Researcher: The target is a sulfurtransferase TusA family protein: MSHADWEDVVDSPEELDDETAESLLEGAAAVQDMTGEVCPYPQIEAKKAIQRLESGDLLVQETDHVPSTENVPKSVEGEAEAQVWRSGDGLYRIFLRKA

The starting design is an antibody Fv, numbered sequentially along each chain: VH: EVQLVESGAEVKKPGSSVKVSCKASGGTLTRAHISWVRQAPGQGLEWMGRIYTGNGYTRYAQKFQGRVTITADESTSTAYMELSSLRSEDTAVYYCAREETPDFVTYIAYWGQGTTVTVSS VL: QSALTQPASVSGSLGQSVTISCTGTSSDVRRFNAVSWYQQHPGKAPNLMIYDTTRQSGVSNRFSGSKSGNTASLTISGLQAEDEADYYCSSLTVSLKIVFGGGTKLTVL

Predicted structure:
Amino acid sequence: MSHADWEDVVDSPEELDDETAESLLEGAAAVQDMTGEVCPYPQIEAKKAIQRLESGDLLVQETDHVPSTENVPKSVEGEAEAQVWRSGDGLYRIFLRKA
Amino acid sequence: EVQLVESGAEVKKPGSSVKVSCKASGGTLTRAHISWVRQAPGQGLEWMGRIYTGNGYTRYAQKFQGRVTITADESTSTAYMELSSLRSEDTAVYYCAREETPDFVTYIAYWGQGTTVTVSS
Amino acid sequence: QSALTQPASVSGSLGQSVTISCTGTSSDVRRFNAVSWYQQHPGKAPNLMIYDTTRQSGVSNRFSGSKSGNTASLTISGLQAEDEADYYCSSLTVSLKIVFGGGTKLTVL
């Protein structure tokens, strides 16, 4: 079983390149600064925000906490689709588009 | 309510550094974002950077990157801004500012009284 | 990041209404990224008046905030002498940095 087969079974957020990520930021409805925060605060804040957004809205959360890049998307699974961008050294942005 | 009290006025020579303190009274700086904003004589407000006091993570305006250092000590409810390699154009009033971030809205809720820093030979 | 653009000055007579604009890019003014407004009298620190469209506690209902597209507006109705001050808009950018407009001097005639 190849690594590609394993990834098809385990959902992971799509990783964005810099140009796409910067283009998407121009249309963001909301941004959250979660740098310095750890579980469960990023998940709580993302869930609260997604419930207030409209279908098609983009929420962007910035984090320096690597587990958040998987845990935050998981916490809103079924409500939003996630993409992740490595925005800098040790920095990530989680793009959450409300379904 | 929270009051921000800054350290006193300073006169500095070019090439030196200044460190301004900002102490919270009537409250604490626990898990707060503290910004530093300056205003040169007759000029507008210029954001310098911010710190999250919970873990010390900072962001700086590009103009000041490499010259400014913002720190905080939650145990004394005090934030600090240090600006190095001072020039005459750094003459300004320096404000500390406590942000609030309900939901998606970030704004500066409380301002210090301002610290005048004069850079002259 | 993009600067917020304000008029350098506005004026109005006692009792009139004035509006101060604050224009940026979509990255500076968006539906959930609030613009906040500060009043500064000479020699004093700025003071929060409005965040997004909400008045800070203790601020007169003569002050109101609105936004449309990439422009936020501060409207002061029933203009009084003490409203003469400098006014700044501000926002949190998508880079999670704060920007200020250039400031607007309000003169009460």

How does it sit on the target?

Modeller: All structures and binding outcomes here are computed predictions, not laboratory measurements. Heavy R50 forms a salt bridge with target D33, and heavy R59 with target D33 and E62, while heavy Y57 rests on target L91. In CDR-H3, heavy D103 pairs with target R52, and heavy F104 lies against target A30 and A49.

In CDR-L1, light R30 and F32 hydrogen-bond to the target backbone at A28 and A29 respectively, and light R31 pairs with target E54 and D57. Light N33, V94 and L96 gather around target V31.

Researcher: Taking the best design so far as the parent at each step, what do light R30Y and light T93I do?

Modeller: They rank worse. Light R30 holds target A28 in the parent, while light T93 only grazes target V31. The variant cannot be placed reliably, so its contacts are unknown and neither change can be singled out.

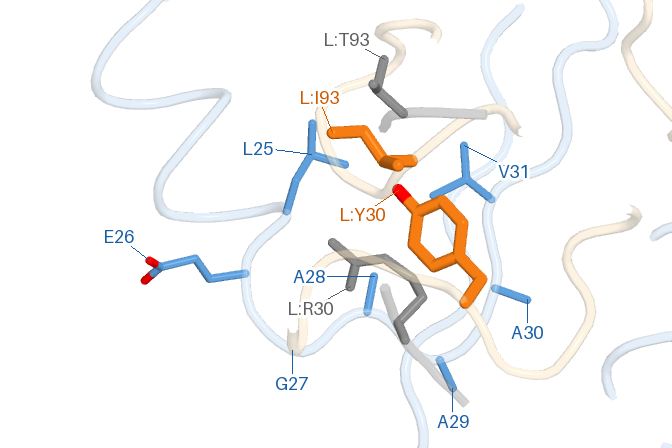
Light R30Y and T93I near target A28, A29 and V31, with old side chains gray, new ones orange and target residues blue. In every panel, a dashed line is a polar contact in that particular model; the text counts only contacts that most of the models share.

Researcher: What about heavy Y57F with light V94D and light S95M?

Modeller: Predicted affinity falls sharply, and no dependable pose emerges. In the parent, heavy Y57 meets target L91, light S95 brushes target R93, and light V94 covers target V31. Putting a charged aspartate against that nonpolar valine is a plausible cost, but it is not isolated.

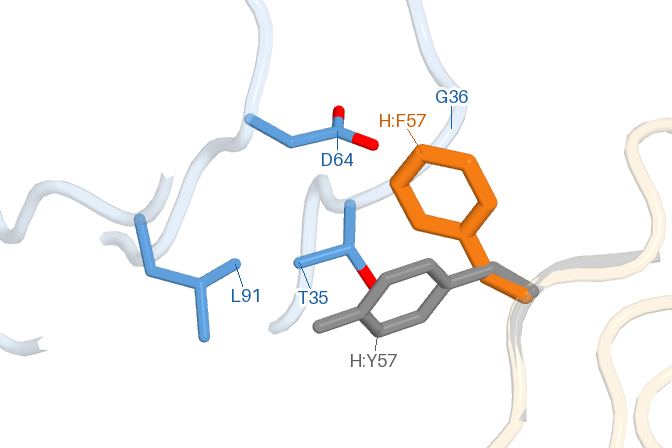
Heavy Y57F laid onto the parent's pose, beside target T35, D64 and L91.

Researcher: And light L96H alone?

Modeller: It scores below the parent. This CDR-L3 leucine fits against target V31, D33 and E62. A flat, polar histidine may fill that space poorly, although the variant's pose is too uncertain to show it.

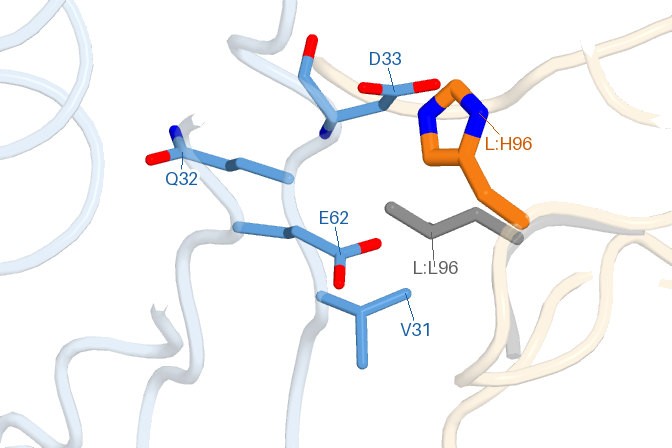
Light L96H laid onto the parent's pose, beside target V31, D33 and E62.

Researcher: How do heavy D103Q, light N33L and light V94L fare?

Modeller: Together they are predicted to be damaging. Glutamine removes the charge that pairs with target R52, and both leucines replace residues touching target V31. Without a trustworthy pose, the cause stays open.

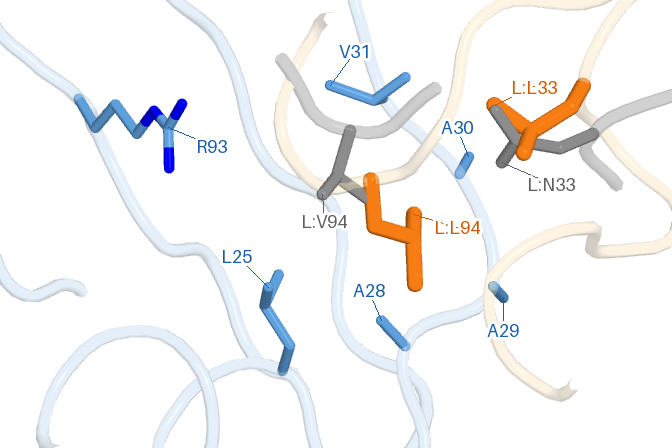
Light V94L and N33L near target L25, V31 and R93.

Researcher: What does light R30H do?

Modeller: It ranks about level with the parent and is not kept. Histidine lies along target A28 through V31, hydrogen-bonding to the backbone of target A29 instead of A28. Light F32 loses its own backbone bond to target A29, while the heavy chain gains contacts, so the effects may cancel.

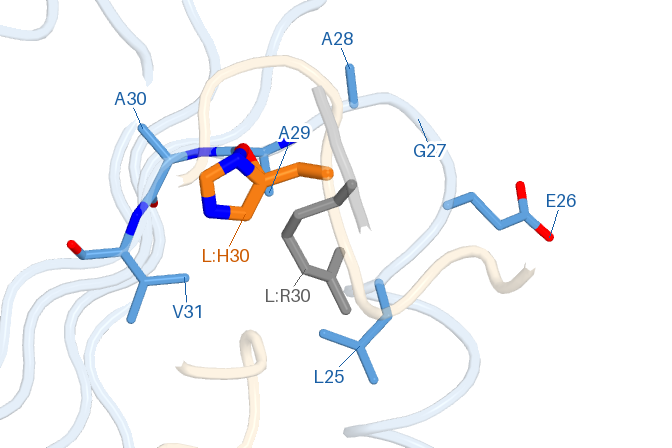
Light R30H beside target A28, A29, A30 and V31.

Researcher: And light S95R?

Modeller: Predicted affinity rises, and this becomes the parent. Serine hardly reaches target R93, whereas arginine extends across target L25 to form salt bridges with E22 and E26 on the same helix. A long, positive side chain appears to suit this acidic patch, outweighing the lost bond between light R30 and target A28.

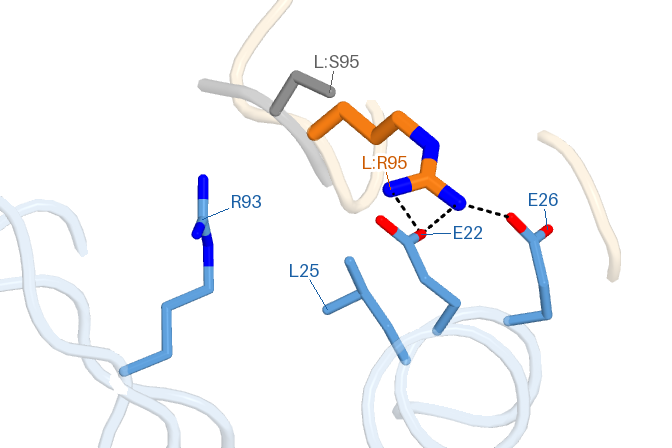
Light S95R with target E22, L25, E26 and R93.

Researcher: What follows from heavy Y52H, heavy T101N and light F32Y?

Modeller: The design ranks far better, and all three carry forward. Light Y32 keeps the ring's contact with target A29 and L53 and makes a backbone bond to A29. It adds packing against target A30 and D57, and hydrogen bonds to target D57 and the E54 backbone, as tyrosine's hydroxyl allows.

Heavy H52 only skims target T35 and E37, where tyrosine lay against T35 and G36, and heavy position 101 has no steady contact either way. Light Y32 is thus the likeliest contributor, though no variant isolates it.

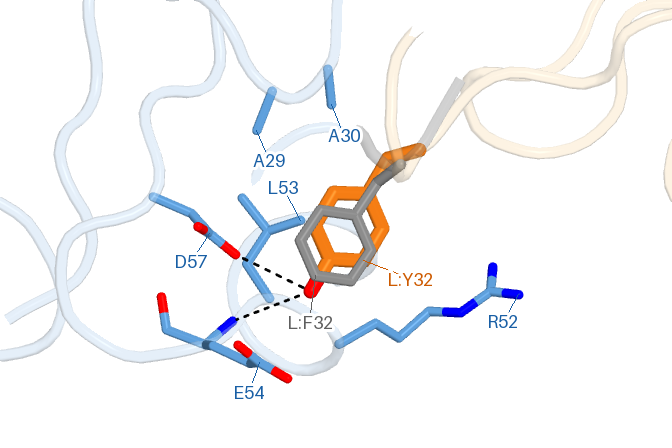
Light F32Y among target A29, L53, E54 and D57.

Researcher: How about heavy R31G, light R31F and light R95S?

Modeller: They score far below the parent, with no reliable placement. Each removes a paired positive charge: heavy R31 meets target E37, light R31 target E54, and light R95 target E22 and E26. Losing those salt bridges together probably explains the drop.

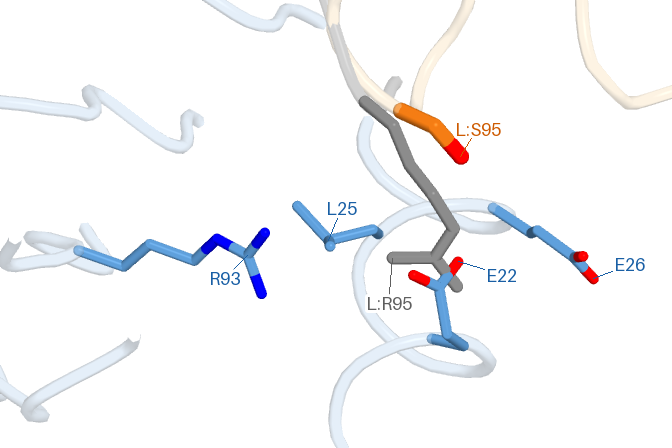
Light R95S beside target E22, L25, E26 and R93.

Researcher: And heavy R31N, heavy Y57R and light V94L?

Modeller: This step ranks worse. Heavy R57 gains a salt bridge with target D64, but heavy N31 lets go of target E37. Light L94 touches target L25 and E26, where valine touches L25 and V31. Heavy D103 also loses its bridge to target R52, so several causes are possible.

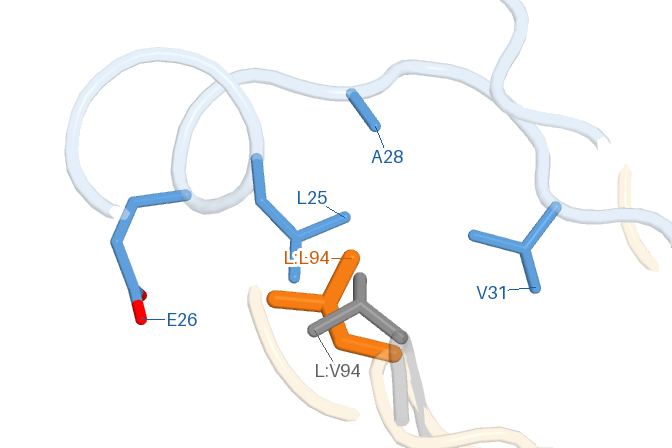
Light V94L near target L25, E26 and V31.

Researcher: What does light V94L do by itself?

Modeller: It is predicted to destabilize the complex greatly. Leucine keeps target L25 but again loses V31, and light Y32 loses its bond to the target E54 backbone. Compact, branched valine seems to fit between the two nonpolar residues in a way the longer leucine cannot. The contacts do not establish why the loss is larger alone than in combination.

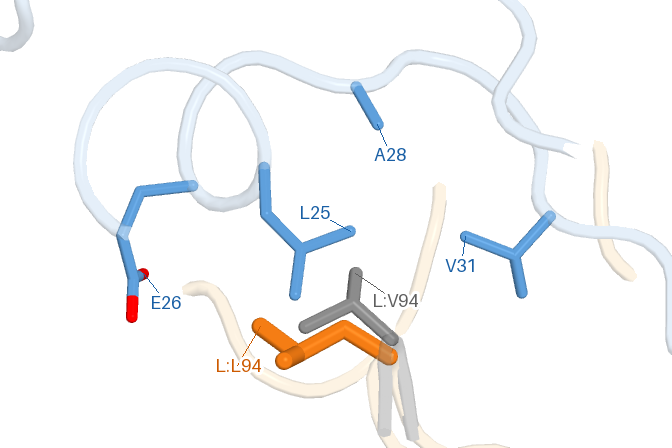
Light V94L with target L25, E26, A28 and V31.

Researcher: And heavy R31W?

Modeller: Predicted affinity falls. In CDR-H1, tryptophan leans on target E37 and hydrogen-bonds to it, but cannot supply arginine's salt bridge. That suggests charge matters more than bulk here, although light Y32 also loses contacts with target E54 and D57.

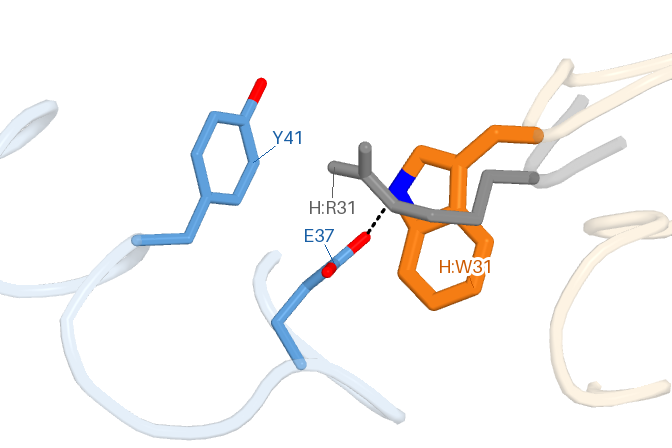
Heavy R31W beside target E37 and Y41.

Researcher: What happens with heavy Y57R, heavy E99Q and heavy D103G?

Modeller: They are predicted to be tolerated, with no clear gain, so the parent stays. Heavy R57 keeps target L91 and trades target T35 for a salt bridge with D64 and a bond to the D89 backbone. Heavy position 99 has no steady contact before or after. Heavy G103 gives up the bridge to target R52, but replaces a like-charge approach to target E45 with a backbone hydrogen bond, which may compensate.

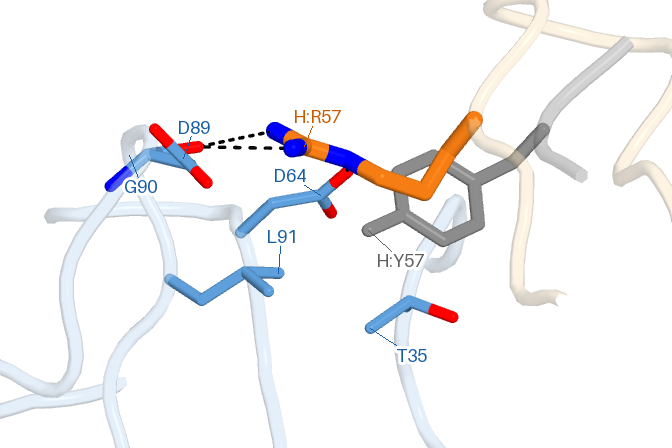
Heavy Y57R near target T35, D64, D89 and L91.

Researcher: And heavy R50F with light R95S?

Modeller: The pair ranks far worse. Heavy F50 scarcely meets target D33, arginine's salt-bridge partner, and light S95 no longer reaches target E22, L25 or E26. Light Y32 also loses hydrogen bonds. Charge pairing again looks important, though each change's share is unknown.

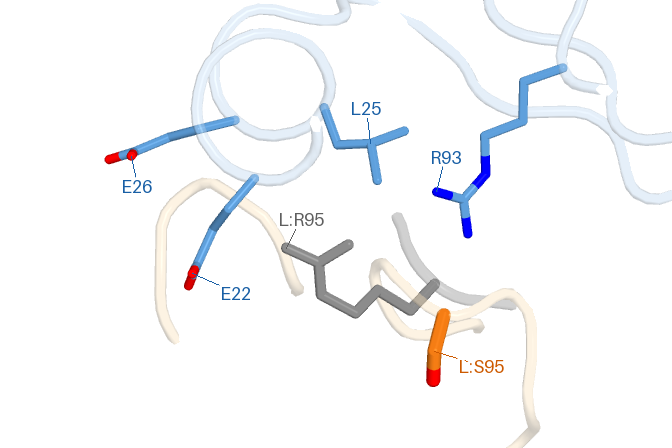
Light R95S near target E22, L25, E26 and R93.

Researcher: What about heavy Y57F with heavy R59N?

Modeller: They score above the parent, and both are kept. In CDR-H2, heavy F57 retains target T35 and L91 and adds contact with D64. Heavy N59 gives up the salt bridges to target D33 and E62, so not every charge pair is needed. Elsewhere, heavy H33 bonds to target T35, heavy H52 meets target G36 and heavy F104 reaches target L59, while light L96 leaves target V31. The heavy loops may settle more snugly, but neither change can take sole credit.

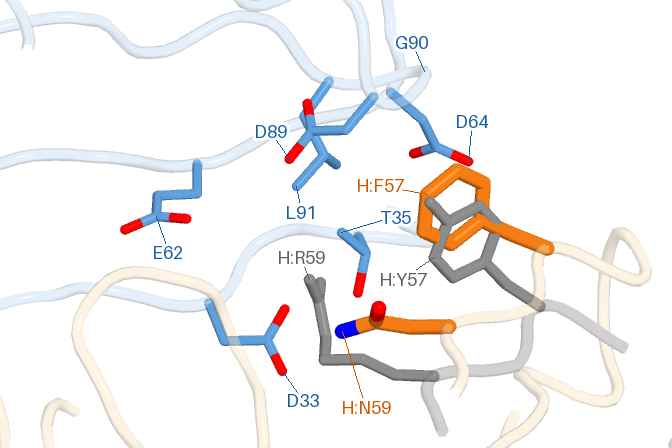
Heavy Y57F and R59N with target D33, T35, E62, D64 and L91.

Researcher: How do heavy F57R and light R30G fare?

Modeller: Predicted affinity falls steeply. Heavy R57 keeps only target L91, without the D64 salt bridge it forms in earlier steps. Light G30 has no side chain to cover target A29 and V31 as arginine does. Either loss could matter.

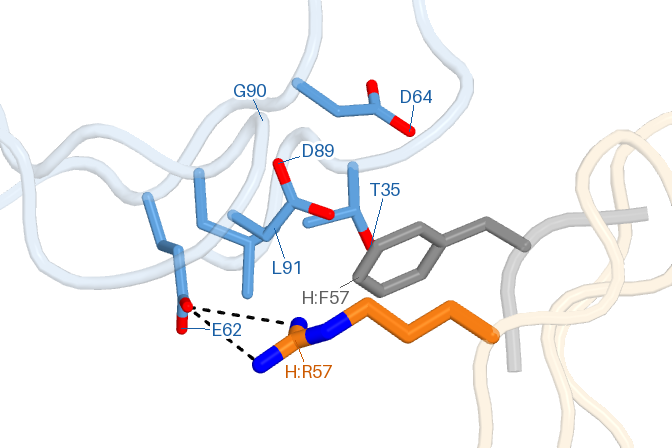
Heavy F57R beside target T35, D64 and L91.

Researcher: And light R30G alone?

Modeller: It scores far below the parent, so this change could account for the previous drop. Its contacts with target A29 and V31 vanish, light V94 also leaves target V31, and light S26 loses its bond to the target E26 backbone. Since histidine is tolerated in an earlier parent, the need is probably for a side chain that lies along this stretch, more than for charge. Glycine may also loosen the loop.

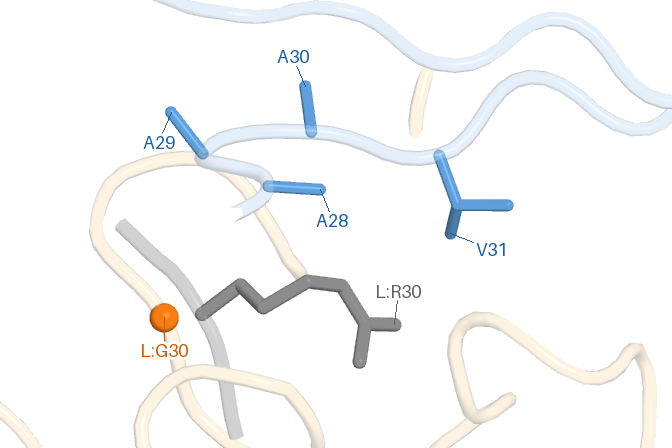
Light R30G beside target A28, A29, A30 and V31.

Researcher: What does heavy D103G do alone?

Modeller: It ranks about the same and is not adopted. Aspartate is attracted to target R52 but sits near the negative target E45, while glycine merely brushes target Q32 and E45. Removing an attraction and a repulsion together may leave little net difference.

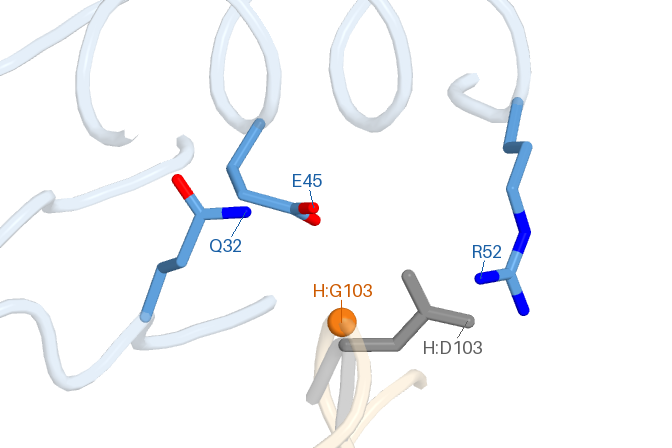
Heavy D103G with target Q32, E45 and R52.

Researcher: Which design ranks best overall?

Modeller: The one carrying heavy Y52H, Y57F, R59N and T101N with light F32Y and S95R. It ranks far better than the start, and its interface is predicted with confidence.

Its sequence is: VH: EVQLVESGAEVKKPGSSVKVSCKASGGTLTRAHISWVRQAPGQGLEWMGRIHTGNGFTNYAQKFQGRVTITADESTSTAYMELSSLRSEDTAVYYCAREENPDFVTYIAYWGQGTTVTVSS VL: QSALTQPASVSGSLGQSVTISCTGTSSDVRRYNAVSWYQQHPGKAPNLMIYDTTRQSGVSNRFSGSKSGNTASLTISGLQAEDEADYYCSSLTVRLKIVFGGGTKLTVL

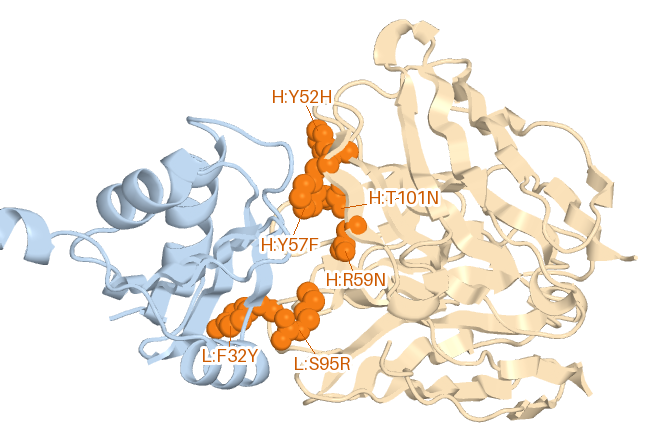
The whole final complex, with the target pale blue, the binder pale orange and side chains that differ from the start as orange spheres.

Researcher: What does this target want from a binder?

Modeller: The predictions favor arginines facing its acidic residues. Single changes support light R95 by target E22 and E26, and heavy R31 by target E37. Heavy R50 at target D33 and light R31 at target E54 have support only from combined changes.

They also favor a close fit around target L25, A29 and V31, with compact valine at light 94 and a side chain such as arginine or histidine at light 30. Leucine is preferred to histidine at light 96. The best design uses aromatic rings too, though their individual worth is not isolated: light Y32 by target L53 and D57, heavy F57 on target T35 and L91, and heavy F104 against target A49, L53 and L59.

The salt bridges of heavy R59 and D103 appear dispensable. What the predictions disfavor is glycine at light 30, leucine at light 94, tryptophan at heavy 31, and removing several of the favored arginines at once.